Fitting a nanobody to a DUF2019 protein

How do you grip a surface where aromatic rings and greasy side chains lie among charged groups? A binder must cover the nonpolar parts without stranding a charge away from water. That is the problem at this largely helical site on a DUF2019 domain-containing protein from Eubacteriales.

The target sequence: MEQVQRLIEEFITACMRLQESEEAGDYKTTNLQYDKLKKIRANLRTIGKHAFEEIIPLISNENIYVRYNAAFSIIPIEPEKARNTLNEIANSRGIIAFTSKMTLQEWDNGNLKFD

The starting nanobody: QVQLQESGGGLVQPGGSLRLSCAASGSIGGIVYMGWYRQVPGKERELVATIARFGLEAFADSARGRFTISRGNAKNTVYLQMNNLKPEDTAVYYCWSLTYGDSITETWGQGTQVTVSS

Predicted starting complex, target first:
Amino acid sequence: MEQVQRLIEEFITACMRLQESEEAGDYKTTNLQYDKLKKIRANLRTIGKHAFEEIIPLISNENIYVRYNAAFSIIPIEPEKARNTLNEIANSRGIIAFTSKMTLQEWDNGNLKFD
Amino acid sequence: QVQLQESGGGLVQPGGSLRLSCAASGSIGGIVYMGWYRQVPGKERELVATIARFGLEAFADSARGRFTISRGNAKNTVYLQMNNLKPEDTAVYYCWSLTYGDSITETWGQGTQVTVSS
């Protein structure tokens, strides 16, 4: 409970920092935050299915970077929710919309590799 | 403007390994993808592997399981580790990047030859 809740809070924080760094053109910080998100997903998987599923509600978060990263993370377990969320983000503006569009293309082409 | 410099190509026997490197320089803050394509003479360039800034890795079927792609932490360098190489992997390997800005721009390296000869 406390470990999972801490990881979910870290996930959200990393996404918010990611937005700030990406919009500022700080590619090093952006890369670090994406790497941190990969580690957080791995830690949640290690705890178990119930822990990883705590990402699902984040597809409704007010922050678009939280929504994107949550949708990306849950593709293997909630593909319809993930696709719907990624499509909504892809129809928005900026680099995150482009990122979502590219994720959908790679998914449709069968090229995605999940950690 | 982004510049890409490849290294690490060469001649190797079947079953061997090579590690390709690509360093990006110039206006690199907008790079969202880096990766590798390859081209056999008379054929079109084909995807080998890409790594996105947002963490997504993509591989062609022919590379999956044998090749890995990674980034240098402190550098804009991308590595392609190629294991268990086969004669059909013989090609010119091009570093590729995609930049987001006012427009979406591709940049290509000059290519490095990989030859797997028996």

Every structure and binding effect here is inferred by computation, and none is measured. Numbering runs sequentially along each chain, without an antibody scheme. Each step mutates the template, meaning the best design so far, in its binding loops CDR1, CDR2 or CDR3.

1. If we make I28R in CDR1, would you expect a stronger or weaker binder? Neither; predicted binding is comparable. Ile28 rests against the target's Tyr27, whereas arginine only grazes target Gly25. Giving up that ring contact apparently costs little overall, but nothing is gained, so the template keeps Ile28.

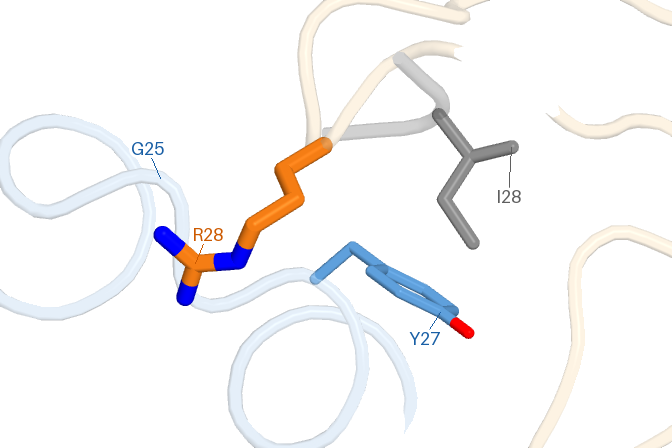
I28R beside target Gly25 and Tyr27, with the old side chain gray, the new one orange and target residues blue. Here and below, any dashes link polar atoms that lie close in one sampled model; the discussion ignores those that don't recur across predictions.

2. What is your verdict on F54T in CDR2: tighter, looser or the same? Tighter, by prediction. Phe54 meets target Tyr34, Tyr68 and Thr99, while the smaller threonine keeps both tyrosines and lets go of Thr99. A lost contact does not explain a gain, though the loop may settle more easily in its present setting. Thr54 enters the template.

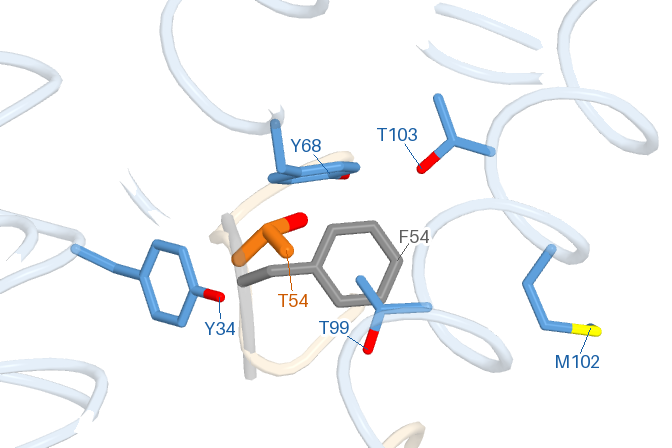
F54T among target Tyr34, Tyr68 and Thr99.

3. How would you characterise I28V in CDR1 together with L56F in CDR2? Predicted binding is impaired. Valine preserves the contact with target Tyr27. Leu56 lies against target Phe72, Thr103 and Leu112, and phenylalanine exchanges Thr103 for Lys113 and Phe114. Reaching further need not mean fitting better, although either mutation could be responsible. Neither is kept.

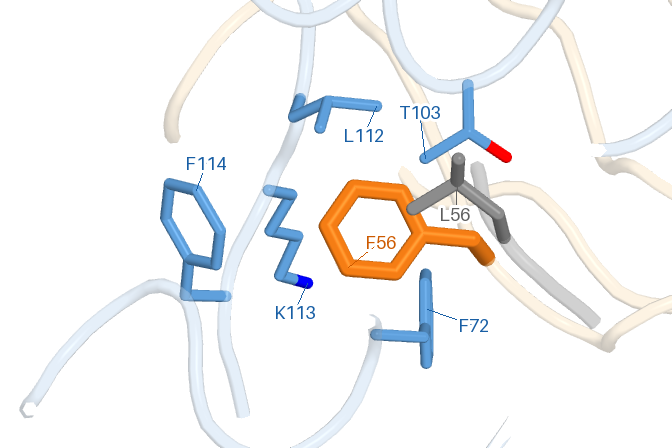
L56F with target Phe72, Thr103, Leu112, Lys113 and Phe114.

4. Does binding drop with R53K in CDR2 and Y100H in CDR3? Yes, it is predicted to drop steeply. In the template, Arg53 forms a salt bridge with target Glu22 and leans on Thr30 and Tyr34. The binder's Tyr100 covers target Gly94, Ile95 and Phe98, hydrogen-bonding to the Gly94 backbone. Both replacements have less reach, which may matter, but the variant cannot be placed reliably. The template stands.

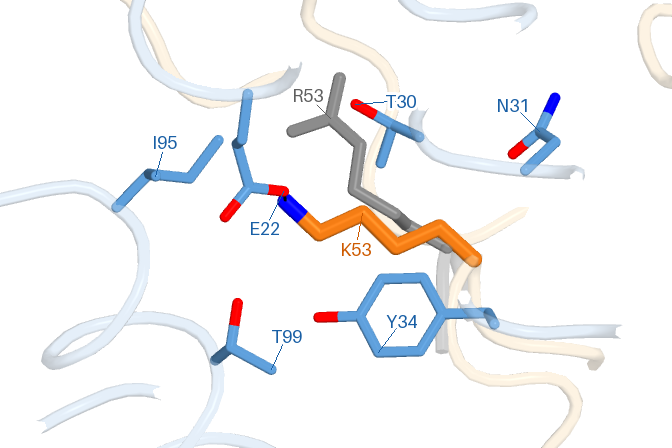
R53K near target Glu22, Thr30 and Tyr34.

5. Which binds more tightly, the template or its CDR3 variant L98Y? The template, in the prediction. Leucine and tyrosine both touch the target's Phe98, so the contacts leave the loss unexplained. An aromatic neighbour does not automatically call for another ring, and Leu98 stays.

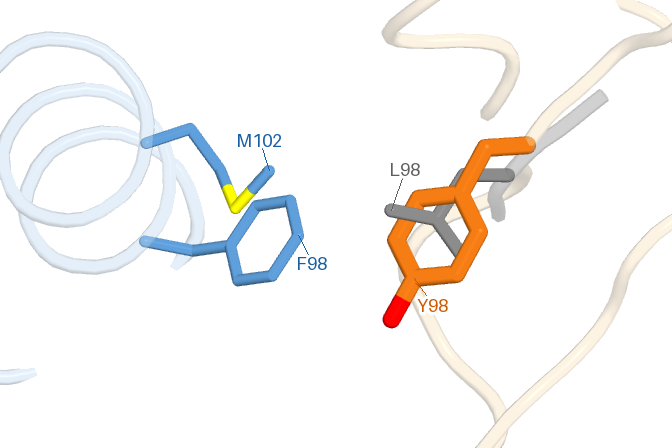
L98Y beside target Phe98 and Met102.

6. Would G29K in CDR1 make a stronger or weaker binder? Weaker, as modelled. Gly29 brushes target Gly25 and Tyr27, while lysine settles against Gly25 alone. Glycine permits backbone shapes that other residues resist, and losing that freedom may outweigh the closer contact. We retain Gly29.

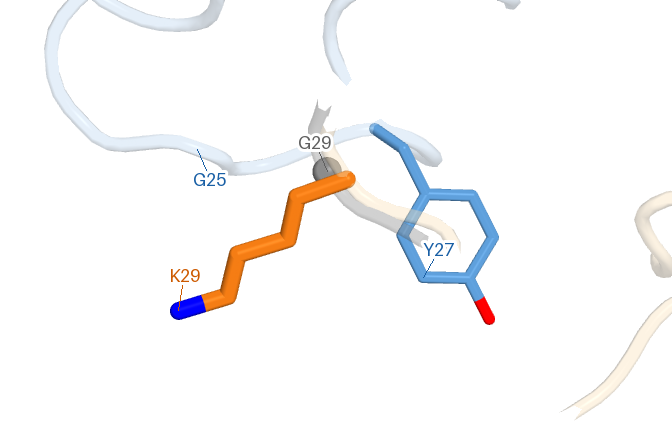
G29K beside target Gly25 and Tyr27.

7. Tighter, looser or the same for R53G with A58L, both in CDR2? Far looser, by prediction. Glycine removes the side chain that pairs with target Glu22, and leucine adds bulk where Ala58 meets target Asn111. Either could hurt, and no dependable arrangement of the complex emerges to distinguish them. Both are discarded.

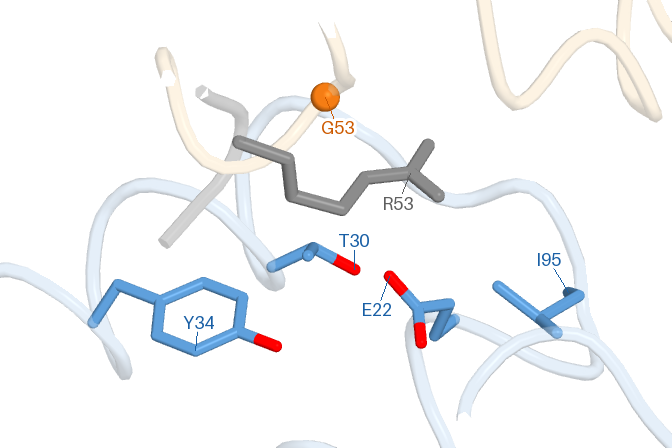
R53G near target Glu22, Thr30 and Tyr34.

8. What does T54K in CDR2 do to binding? It greatly impairs it in the model. Thr54 sits against target Tyr34 and Tyr68. A long, charged side chain may be hard to house by those rings, although the variant's position is too uncertain to confirm this. The template is unchanged.

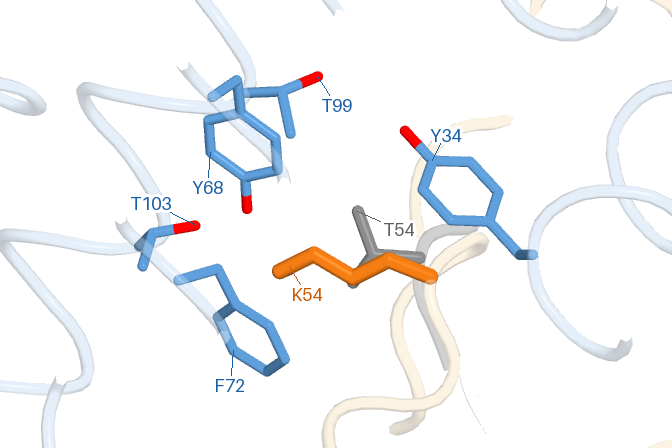
T54K among target Tyr34, Tyr68 and Phe72.

9. Judge L56M in CDR2 with Y100V in CDR3: does binding fall? Yes, the predicted fall is large, with no trustworthy pose. Methionine puts a more flexible chain where Leu56 meets target Phe72, Thr103 and Leu112. Valine lacks both the ring of Tyr100 and the hydroxyl suited to the target's Gly94 backbone. We cannot divide the blame, and keep neither.

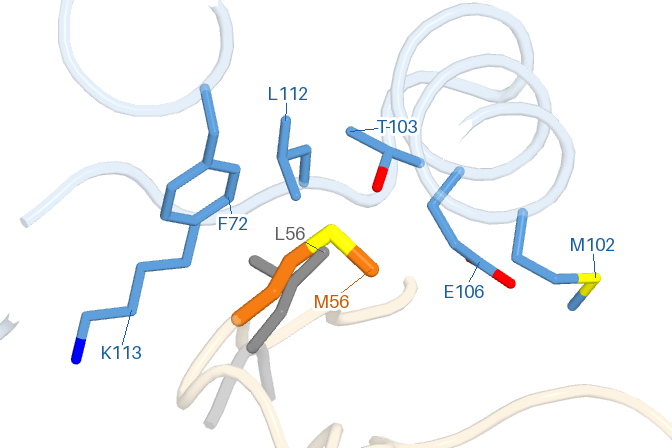
L56M with target Phe72, Thr103 and Leu112.

10. Compare the template with the CDR3 pair Y100N and I104G: which holds on more tightly? The template is predicted to, by far, and it stays. Its Tyr100 and Ile104 both press on target Phe98, with the tyrosine also covering Gly94 and Ile95. Shrinking both plausibly uncovers this nonpolar patch, but the variant's own contacts remain unresolved.

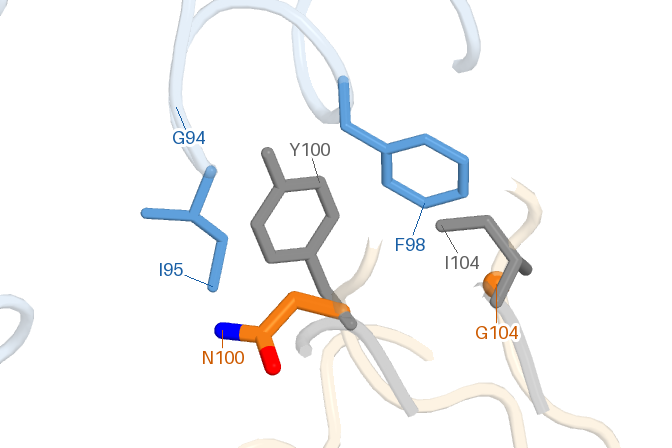
Y100N and I104G laid onto the earlier design's pose, with target Gly94, Ile95 and Phe98.

11. If A58F alone is made in CDR2, is the binder stronger or weaker? Much weaker, by computation, and without a convincing placement. Ala58 already touches target Asn111, so a ring may find no room. That reading also fits the leucine in step 7. Ala58 remains.

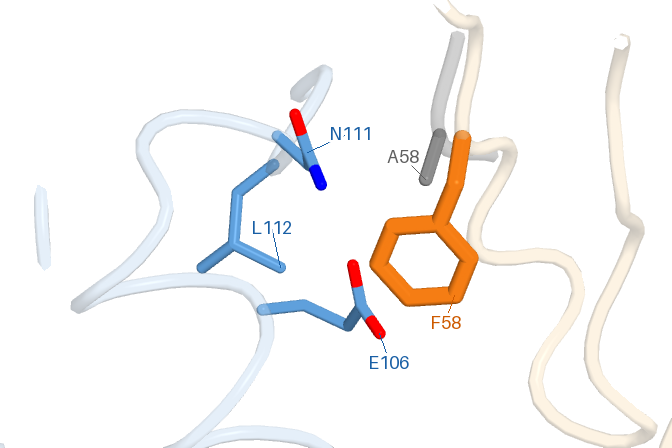
A58F beside target Glu106, Asn111 and Leu112.

12. Your verdict on V32I in CDR1 with L56A in CDR2? Far tighter, as predicted. Ile32 touches target Ile95 and Phe98, as valine does, while Ala56 keeps target Phe72 and releases Thr103 and Leu112. Elsewhere, binder Leu47 reaches target Asn111, binder Thr50 hydrogen-bonds to Glu106, and binder Glu57 meets Lys113, although framework Arg71 loses its salt bridge to target Asp35. A smaller residue 56 may let its neighbours approach, but the credit belongs to the pair. Both join the template.

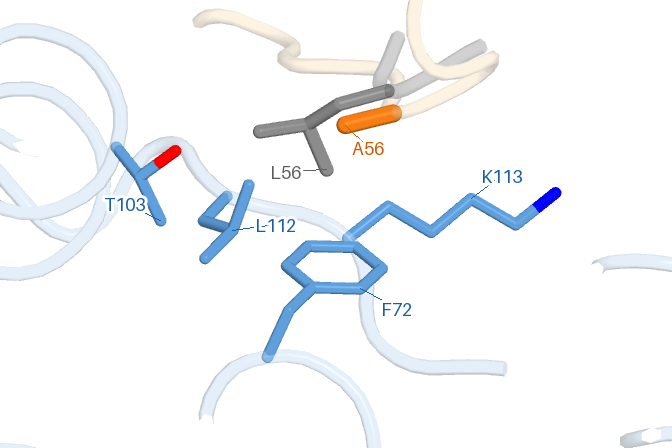
L56A with target Phe72, Thr103, Leu112 and Lys113.

13. How would you describe the effect of R53N in CDR2? Predicted binding is severely impaired. Asparagine replaces the salt bridge to target Glu22 with a hydrogen bond and gives up Thr30 and Tyr34. The binder also loses the Leu47 and Thr50 contacts just gained, and a hydrogen bond from Tyr100 to the target's Ile95 backbone. New links, from Thr54 to target Tyr68 and from Arg71 to target Asn31 and Asp35, apparently cannot compensate. The template stands.

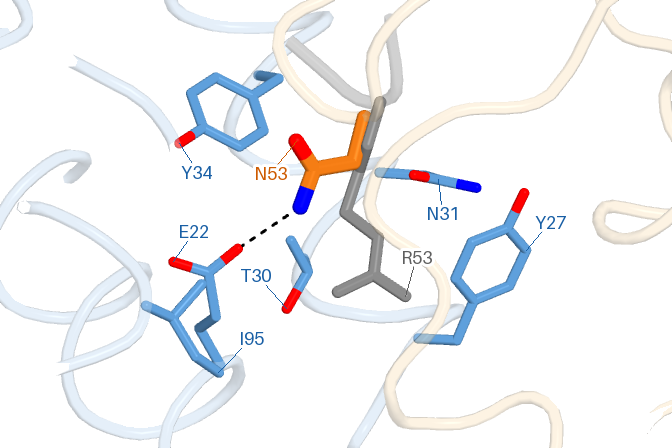
R53N near target Glu22, Thr30, Asn31 and Tyr34.

14. Now judge R53N together with T54F: does binding drop? No, it is predicted to climb, and the nanobody shifts its seating. Asn53 leaves target Glu22 and rests on Tyr34. Where Thr54 touches only that tyrosine, Phe54 also spans target Thr99, Met102, Thr103 and Glu106. In CDR1, Ile31 and Met34 reach target Tyr27, and Tyr33 hydrogen-bonds to target Glu106. Binder Leu47, Thr50 and Ala56 lose their respective partners Asn111, Glu106 and Phe72. Only Phe54 separates this variant from step 13, so the ring helps here despite step 2, probably by supporting the new pose. Both mutations enter the template.

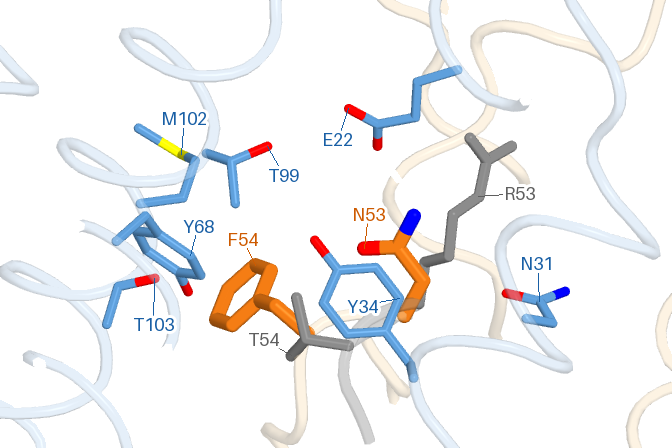
T54F and R53N with target Glu22, Tyr34, Thr99, Met102 and Thr103.

15. Which binds more tightly, this template or a variant with Y33H in CDR1 and A56G in CDR2? The template, by a wide predicted margin. His33 keeps target Met102 but loses the packing and hydrogen bond with Glu106. Ala56 also touches that glutamate, whereas glycine merely skims target Phe72. The pose moves, giving binder Glu57 a salt bridge to target Lys38 but parting Ile32 from target Ile95 and Phe54 from Met102. Releasing Glu106 is a plausible cause, and neither mutation is kept.

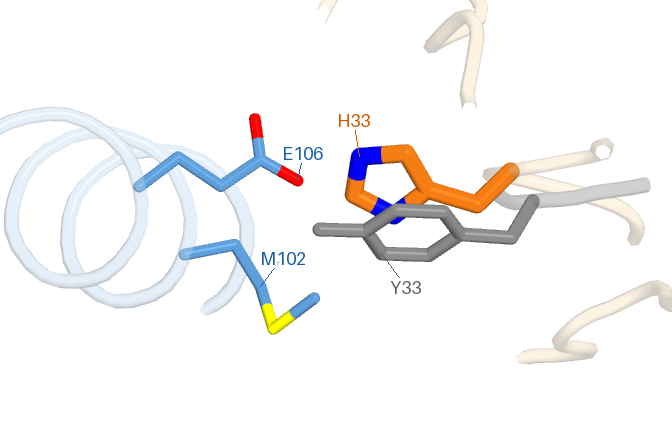
Y33H beside target Met102 and Glu106.

16. Would I28V with Y33L, both in CDR1, give a stronger or weaker binder? Far weaker, in the model. Val28 still meets target Tyr27, but Leu33 loses target Glu106 and scarcely reaches Met102. Binder Met34 and Arg71 also lose their packing and hydrogen bond, respectively, with Tyr27, and framework Lys75 loses a hydrogen bond to target Asn31. Suspicion falls on removing the tyrosine, though I28V is never tested alone. We keep the template.

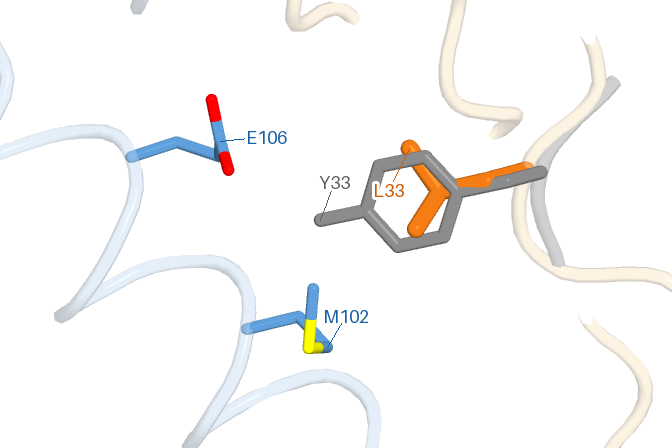
Y33L beside target Met102 and Glu106.

17. Tighter, looser or the same for G55W in CDR2? Much looser, by prediction. Gly55 makes a backbone-to-backbone hydrogen bond with target Lys113. Tryptophan loses it and only grazes target Thr99 and Met102, while binder Met34, Arg71 and Lys75 lose their packing on Tyr27, Asn31 and Lys28. The bulky ring probably prevents the backbones from approaching, so Gly55 stays.

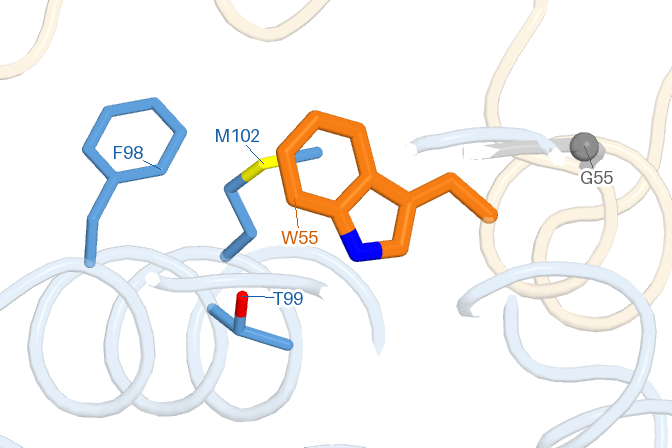
G55W with the old binder laid onto the new pose, near target Phe98, Thr99 and Met102.

The best design is the template from step 14, predicted to bind far better than the start, with a confidently modelled interface. It carries V32I, R53N and L56A, and position 54 is back to phenylalanine.

Its sequence: QVQLQESGGGLVQPGGSLRLSCAASGSIGGIIYMGWYRQVPGKERELVATIANFGAEAFADSARGRFTISRGNAKNTVYLQMNNLKPEDTAVYYCWSLTYGDSITETWGQGTQVTVSS

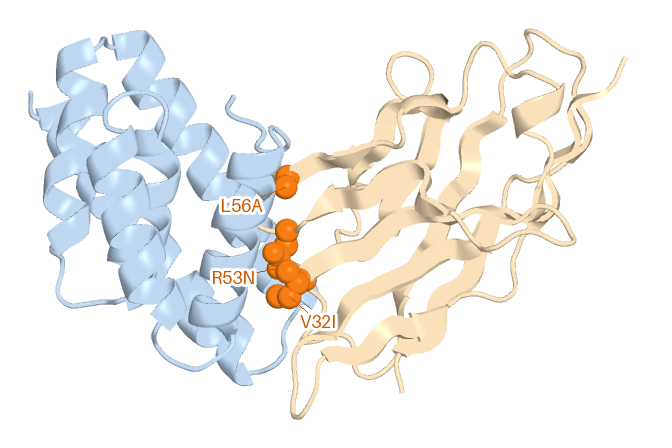
The whole final complex, with the target pale blue, the binder pale orange and side chains that differ from the start as orange spheres.

So what does this target want? The predictions favor nonpolar cover for its Ile95 and Phe98, supplied by binder Ile32, Leu98, Tyr100 and Ile104, and aliphatic CDR1 residues around its Tyr27. They favor a ring at binder position 54 when 53 is asparagine, and a tyrosine at 33 that reaches target Met102 and Glu106. In CDR2 they favor small residues at 55, 56 and 58, around a Glu57 that pairs with target Lys113. Framework Lys75 adds a salt bridge to target Asp35.

They argue against bulk at binder positions 55 and 58, lysine at 29 or 54, and tyrosine at 98. Replacing Tyr33 or Tyr100 also looks costly, though that evidence comes only from paired mutations. Above all, they favor choosing 53 and 54 together: threonine does better beside arginine in the starting design, while asparagine pays off only with phenylalanine next to it.